# Mutating a nanobody against a FadR family regulator

The target is a FadR family transcriptional regulator from Alphaproteobacteria.

Target sequence: MIPDQQDELLKTRTPLETEGEDPQLVATRGANSITSRLKRAIESGVYSDGDQLPPERQLAVAFGTARSTIRKALDQLELKGLVVRRVGSGTFVSYQGPVQDTMSDVTDLISPLQLIEARIAIEPSMARLAALHASARDLDAIESILLRIEATNGDQDLFTKLDSELHLAIARCSRNPLLYRLYQHINTVRNHAQWEQMKQIILVKEKIDIYNQQHRAIFEALKMRDHATAADLIARHLETARQDLVGADSI

Starting nanobody, numbered sequentially along its chain: EVQLVESGGGLVQAGGFLRLSCELRGSISNLNNVAWFRQAPGKEREFVAGMDDEILYSEFVKGRFTISRDNAKSTVYLQMSSLKPEDTAIYFCARARKFLIFPFTEFYTYWGRGTQVTVSS

Computed backbone of the complex, before any changes:
Amino acid sequence: MIPDQQDELLKTRTPLETEGEDPQLVATRGANSITSRLKRAIESGVYSDGDQLPPERQLAVAFGTARSTIRKALDQLELKGLVVRRVGSGTFVSYQGPVQDTMSDVTDLISPLQLIEARIAIEPSMARLAALHASARDLDAIESILLRIEATNGDQDLFTKLDSELHLAIARCSRNPLLYRLYQHINTVRNHAQWEQMKQIILVKEKIDIYNQQHRAIFEALKMRDHATAADLIARHLETARQDLVGADSI
Amino acid sequence: EVQLVESGGGLVQAGGFLRLSCELRGSISNLNNVAWFRQAPGKEREFVAGMDDEILYSEFVKGRFTISRDNAKSTVYLQMSSLKPEDTAIYFCARARKFLIFPFTEFYTYWGRGTQVTVSS
Repeated sequence: MIPDQQDELLKTRTPLETEGEDPQLVATRGANSITSRLKRAIESGVYSDGDQLPPERQLAVAFGTARSTIRKALDQLELKGLVVRRVGSGTFVSYQGPVQDTMSDVTDLISPLQLIEARIAIEPSMARLAALHASARDLDAIESILLRIEATNGDQDLFTKLDSELHLAIARCSRNPLLYRLYQHINTVRNHAQWEQMKQIILVKEKIDIYNQQHRAIFEALKMRDHATAADLIARHLETARQDLVGADSI
Repeated sequence: EVQLVESGGGLVQAGGFLRLSCELRGSISNLNNVAWFRQAPGKEREFVAGMDDEILYSEFVKGRFTISRDNAKSTVYLQMSSLKPEDTAIYFCARARKFLIFPFTEFYTYWGRGTQVTVSS
């Protein structure tokens, strides 16, 4: 019996061109799937920087698709900077490793309450380490920031900026580069627009004065090398902020 | 070390269905990185379907074949429906060295012996 002619036609035809939709749109959808698979191969190290990818004809056979679909997928990879094409020589991987902009997705997913919970989990330990490891020069830098915060005179934006710098300076004093890097990411979330609305409700003059008193107490504990008190005071400071956030959200 | 055992092949009429099984035996219990290939007489081994944290199908079988797994049985399945005479081949399961399914045979370290599927008209 002769095999079904439909399958023989598929071997000689572009697989995505039979569906009655715009062939250009169908080829684009197929190309996106192949782009994703090739991108994963590059990012996982199946193909390393400088490696030559298989020729378009071989990719088309392997993926069971048209050469035009593979060409579009390779164009997308080139546009993303993952490959370079060399006329007459082929397509070569150009990939140095992970980039940091994947953190922006996490930033968009985090609520203000989740941020405070993360800060409560890590900042007391950072303050403990800061009390143990800070130099006199480190303490001078923290005090310089604190004096600037105390002089903000009700400016919510400046207070918020300097508060972020103060907590980051404490993280630096832990002498742990990973904790410092982590806190830089936390500060990215703190500057998100969702926080901007909430802080306008919270940061009235009376609250700023309370936060400044708490900041001063934390600094004095750091200066005295009282690591347990520094950790406790930061935890209480963050709990104050959490309660203010909950109160503002209920309005 | 890792051993792959296919079963479920046989003779079936056009338009019929079969379910192939690939049992993974040995020190590896992870069912990721398993793929099905097939080889018709006189042809090179070609990719059919594979599974890592995503699923990849050859366009030749998309919509007709479904890959799945049962972790409790350490088994990966290929459910084949709407079978055609052109699907007649020896079907092999294979496991990749890296956590990535890709449609080239050189990326696969472990291969089963294969199971024959014959589709009559």

All structures and binding outcomes here are computer predictions, not measurements.

1. Suppose L56A+I101T were present. Would the nanobody become a poorer binder? Yes, it is predicted to be poorer, so the starting design remains the current lead. Binder Leu56 only grazes target Arg37 and Phe63, while binder Ile101 makes a backbone hydrogen bond to that arginine. The mutant cannot be placed reliably on the target, and neither mutation can be blamed alone.

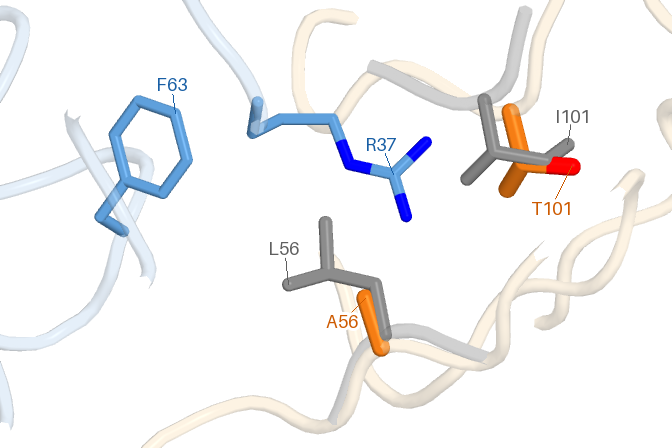
L56A+I101T near target Arg37 and Phe63, with old side chains gray, new ones orange and target residues blue. Throughout, dashed lines are the polar contacts of just the one model drawn; only those that persist from model to model count as bonds in the text.

2. How does predicted affinity change with F99W? It holds steady, and the mutation is set aside. Binder Phe99 brushes target Arg40, whereas tryptophan makes a backbone hydrogen bond to it in a shifted pose. The larger ring brings no evident benefit.

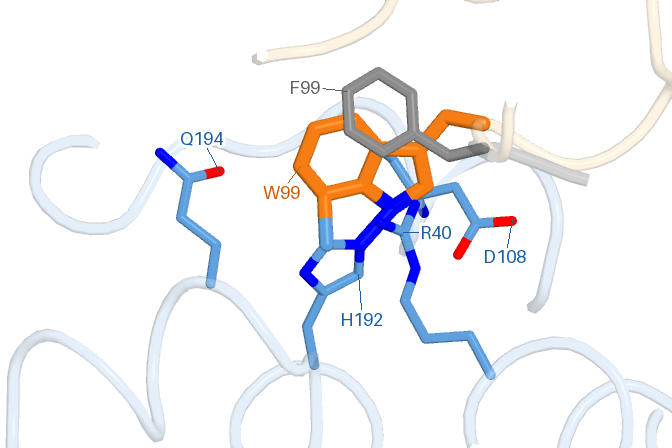
F99W with target Arg40, Asp108, His192 and Gln194.

3. Does F102V+P103E impair binding? Yes, predicted binding is impaired, and the pair is dropped. Binder Phe102 rests against target Arg37, Leu38, Tyr47 and Phe63, and binder Pro103 against target Ala62 and Phe63. The mutant has no dependable pose. Losing the aromatic ring or bringing a charge onto this largely nonpolar patch could be responsible.

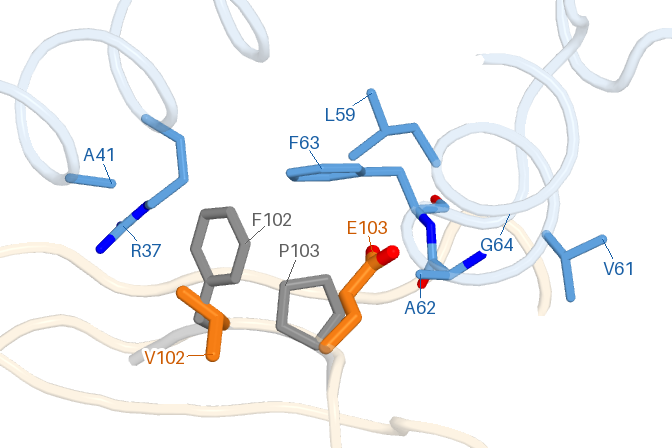
F102V+P103E with target residues including Arg37, Ala62 and Phe63.

4. Would L100T strengthen the nanobody's grip? No, modelled binding stays roughly where it was, and leucine is kept. Binder Leu100 lies against target Arg40 and Ala41, while threonine keeps only Arg40 and hydrogen bonds to it. As the pose shifts, binder Ile55 meets target Leu25 and binder Glu59 forms a backbone hydrogen bond with target Val61. The gains and losses may cancel.

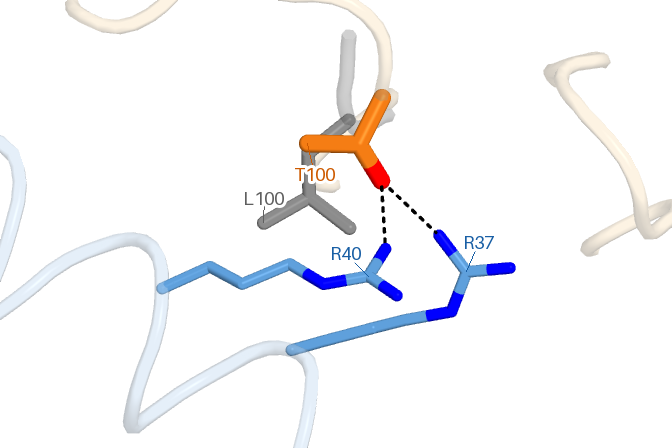
L100T beside target Arg37 and Arg40.

5. Suppose the nanobody carried F104Y. Would it bind more poorly? Yes, the prediction is poorer, and the current lead stands. Binder Phe104 sits against target Pro54, Leu59 and Ala62, but with tyrosine no clear binding pose emerges. These nonpolar side chains probably offer the added hydroxyl nothing to replace its hydrogen bonds with water.

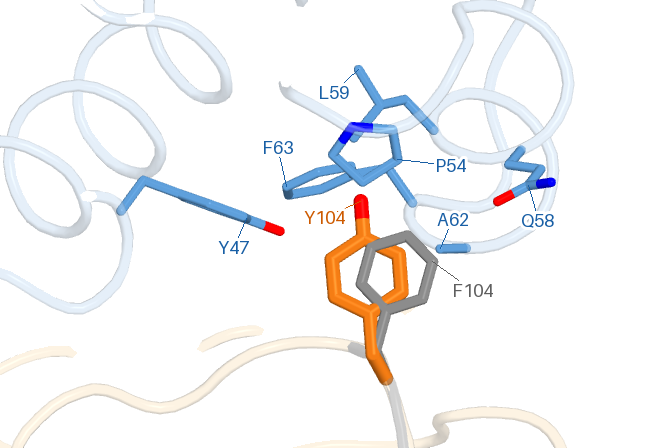
F104Y among target residues including Pro54, Leu59 and Ala62.

6. What happens to predicted affinity with K98Y? It stays about the same, so lysine remains. Binder Lys98 skims target Ser44 and Val46, and tyrosine settles against that valine as the pose moves. Closer contact here seems to add little.

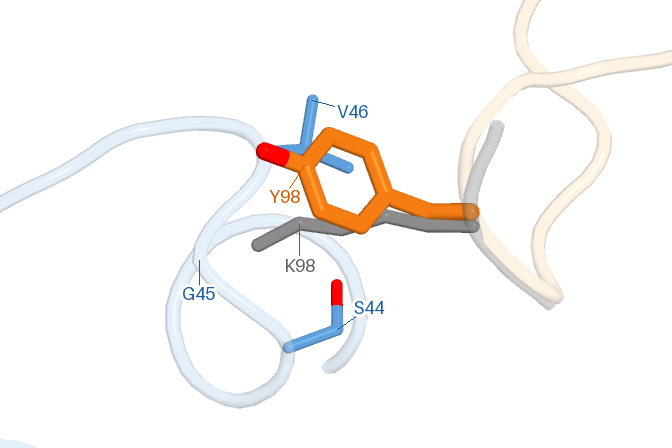
K98Y beside target Ser44, Gly45 and Val46.

7. Does F99L+P103L impair binding? Yes, computed binding suffers, and neither mutation is kept. Binder Phe99 has only slight contact with target Arg40, while binder Pro103 presses on target Ala62 and Phe63. Proline restricts the backbone, so replacing it may loosen the binder's CDR3 loop, but the mutant's pose is uncertain and the two effects cannot be separated.

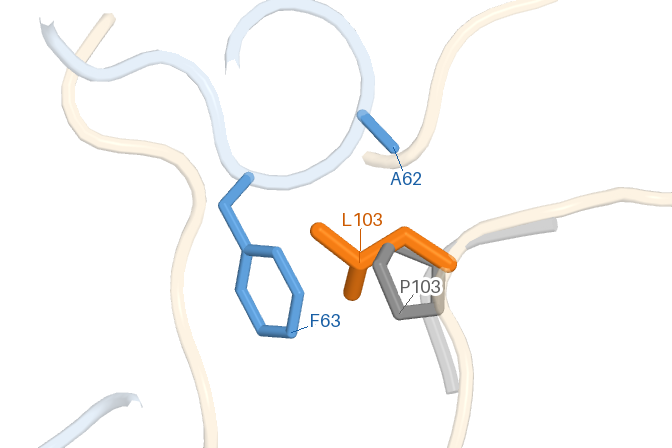
P103L beside target Ala62 and Phe63.

8. Would D52N+I55A tighten the grip on the target? No, it weakens the predicted grip and is discarded. Binder Asp52 forms salt bridges with target Arg37 and Arg40, whereas binder Ile55 hardly reaches target Arg37. Losing the negative charge is a plausible cause, although it is not tested alone and the mutant gives no trustworthy pose.

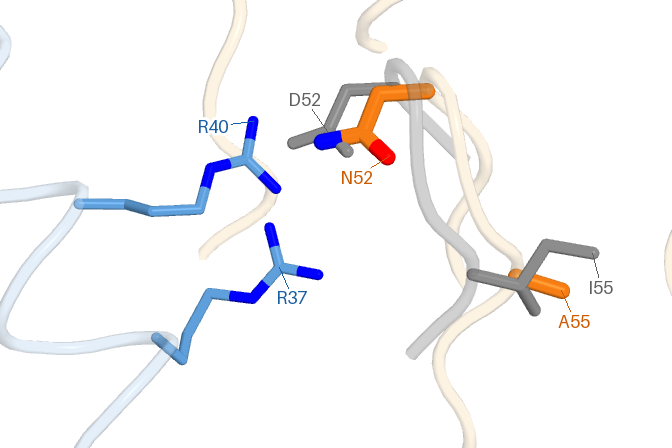
D52N+I55A with target Arg37 and Arg40.

9. Suppose L56E+P103W were introduced. Would this make a poorer binder? Yes, a poorer one is predicted, leaving the current lead unchanged. Binder Leu56 lightly touches target Arg37 and Phe63, and binder Pro103 fits against target Ala62 and Phe63. The mutant finds no convincing placement, perhaps because of tryptophan's bulk, the added charge, or both.

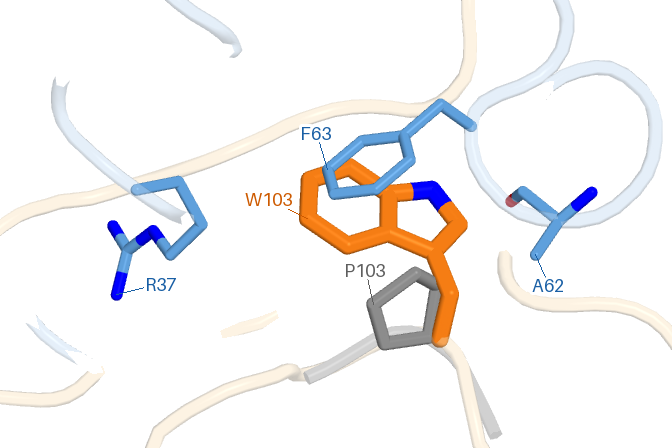
P103W with target Arg37, Ala62 and Phe63.

10. How does S29F affect predicted affinity? It rises, and this mutant becomes the current lead. Neither serine nor phenylalanine at this CDR1 position holds a steady target contact at this stage. The pose shifts and binder Phe104 gains contact with target Gln58, but the contacts do not clearly explain the improvement.

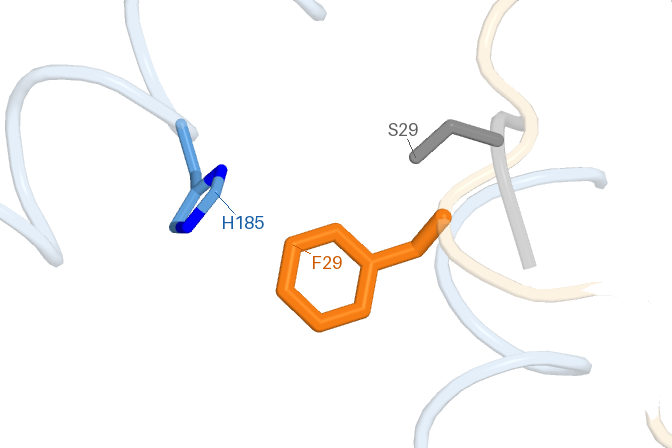
S29F with target His185.

11. Does K98R impair binding? No, predicted binding is left intact, though with no gain the mutation is not adopted. In the current lead, binder Lys98 leans on target Val46. Arginine preserves that contact in a shifted pose and adds a hydrogen bond to the backbone of target Ser44, which may merely replace one with water.

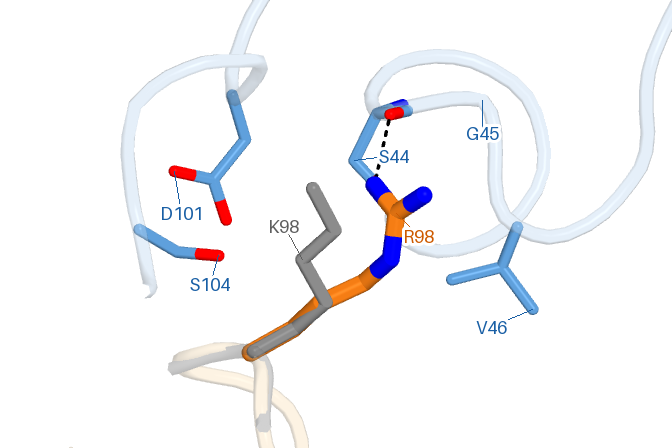
K98R with target residues including Ser44, Gly45 and Val46.

12. Would F102L strengthen the nanobody's hold? Yes, it strengthens predicted binding and joins S29F in the current lead. Binder Phe102 presses against target Arg37, Leu38, Ala41, Tyr47 and Phe63, whereas leucine only brushes target Arg37, Ala41, Val46 and Phe63. Lighter contact does not itself explain a gain, but the smaller side chain may let the nanobody shift into a better overall fit.

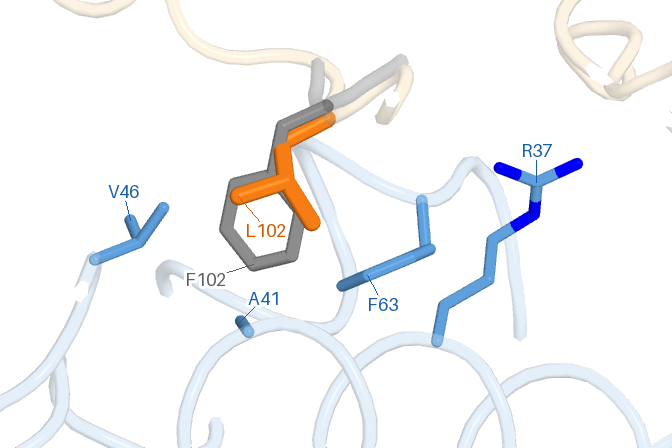
F102L with target Arg37, Ala41, Val46 and Phe63.

13. Suppose L100V were added. Would the binder become poorer? No, it is predicted to be about as good as before, and the current lead stays. Valine covers target Arg40 and Ala41 just as leucine does. The pose adjusts and binder Leu102 settles against target Arg37 and Tyr47, without a clear benefit.

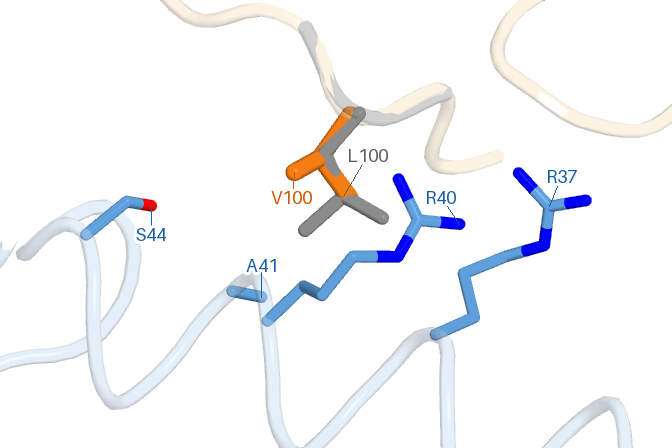
L100V with target Arg37, Arg40, Ala41 and Ser44.

14. What does L100V+F107P do to predicted affinity? It rises, and both mutations enter the current lead. Binder Val100 retains target Arg40 and Ala41, while proline keeps binder Phe107's contact with target Val46 but gives up target Tyr47. In the shifted pose, binder Leu102 nestles against target Arg37, Ala41 and Tyr47. Since L100V alone changes little, F107P appears to make the difference, at least alongside valine, possibly by stiffening the loop.

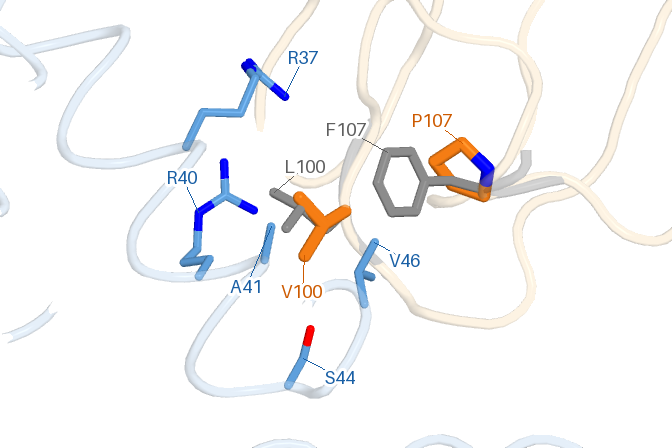
L100V+F107P with target residues including Arg40, Ala41 and Val46.

15. Does F104L impair binding? No, it improves modelled binding and is carried forward. Binder Phe104 contacts target Pro54, Leu59 and Ala62, while leucine lies against target Gln58 and Ala62 as the pose moves. Together with F104Y, this suggests that the site suits a nonpolar side chain and has no need of a ring.

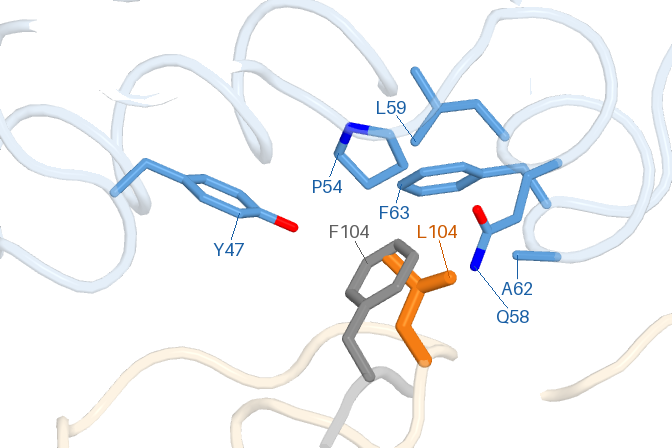
F104L among target residues including Pro54, Gln58, Leu59 and Ala62.

16. Would L56Y strengthen the grip? No, the predicted grip weakens, and leucine stays. Tyrosine lies against target Arg37, which binder Leu56 only grazes. However, the pose shifts and binder Glu54 loses its salt bridge to that arginine, while binder Leu102 and Leu104 lose their packing against target Ala41 and Gln58, respectively. The local gain seems to cost more elsewhere.

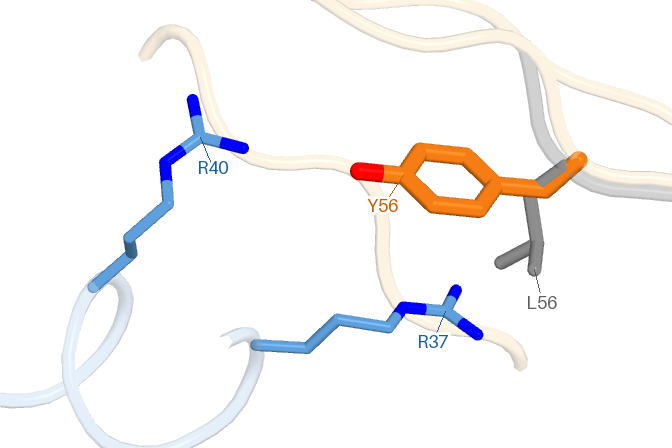
L56Y beside target Arg37 and Arg40.

The best design overall carries S29F+L100V+F102L+F104L+F107P. It is predicted to bind far better than the starting nanobody, and its interface is modelled with confidence.

Final sequence: EVQLVESGGGLVQAGGFLRLSCELRGSIFNLNNVAWFRQAPGKEREFVAGMDDEILYSEFVKGRFTISRDNAKSTVYLQMSSLKPEDTAIYFCARARKFVILPLTEPYTYWGRGTQVTVSS

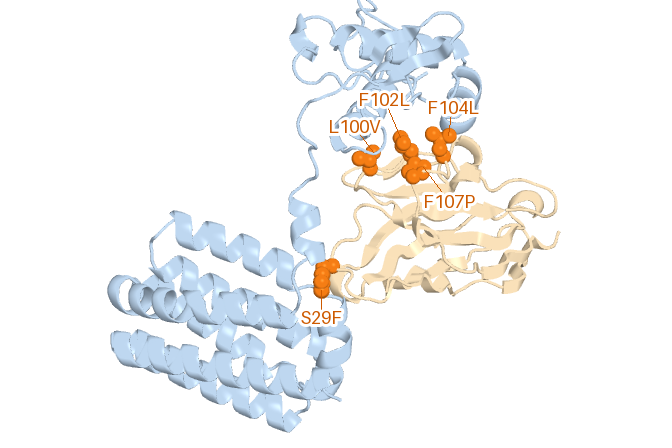
The whole final complex, with the target pale blue, the binder pale orange and side chains that differ from the start as orange spheres.

What does this target want from a binder? The predictions favor acidic CDR2 side chains facing its arginines: binder Asp52 pairs with target Arg37 and Arg40, binder Asp53 with Arg40, and binder Glu54 with Arg37. Binder Phe99 and Ile101 add backbone hydrogen bonds to the same arginines.

In CDR3, they favor compact nonpolar side chains. Binder Val100 covers target Arg40 and Ala41, and binder Leu102 meets target Arg37, Ala41 and Tyr47. Binder Pro103 and Leu104 share the patch formed by target Gln58, Ala62 and Phe63, while binder Pro107 rests on target Val46. Polar support comes from binder Arg95 pairing with target Asp108 and binder Glu106 hydrogen bonding to target Tyr47.

They also favor phenylalanine over serine at binder position 29. Although it has no steady contact when introduced, in the final complex it lies against target Thr107 through Pro112, His192 and Gln194.

Binder positions 98 to 100 tolerate the single mutations tried. The predictions argue against tyrosine at binder position 56 or 104 and, less certainly because the evidence comes from paired mutations, against replacing binder Pro103 or removing the charge of binder Asp52.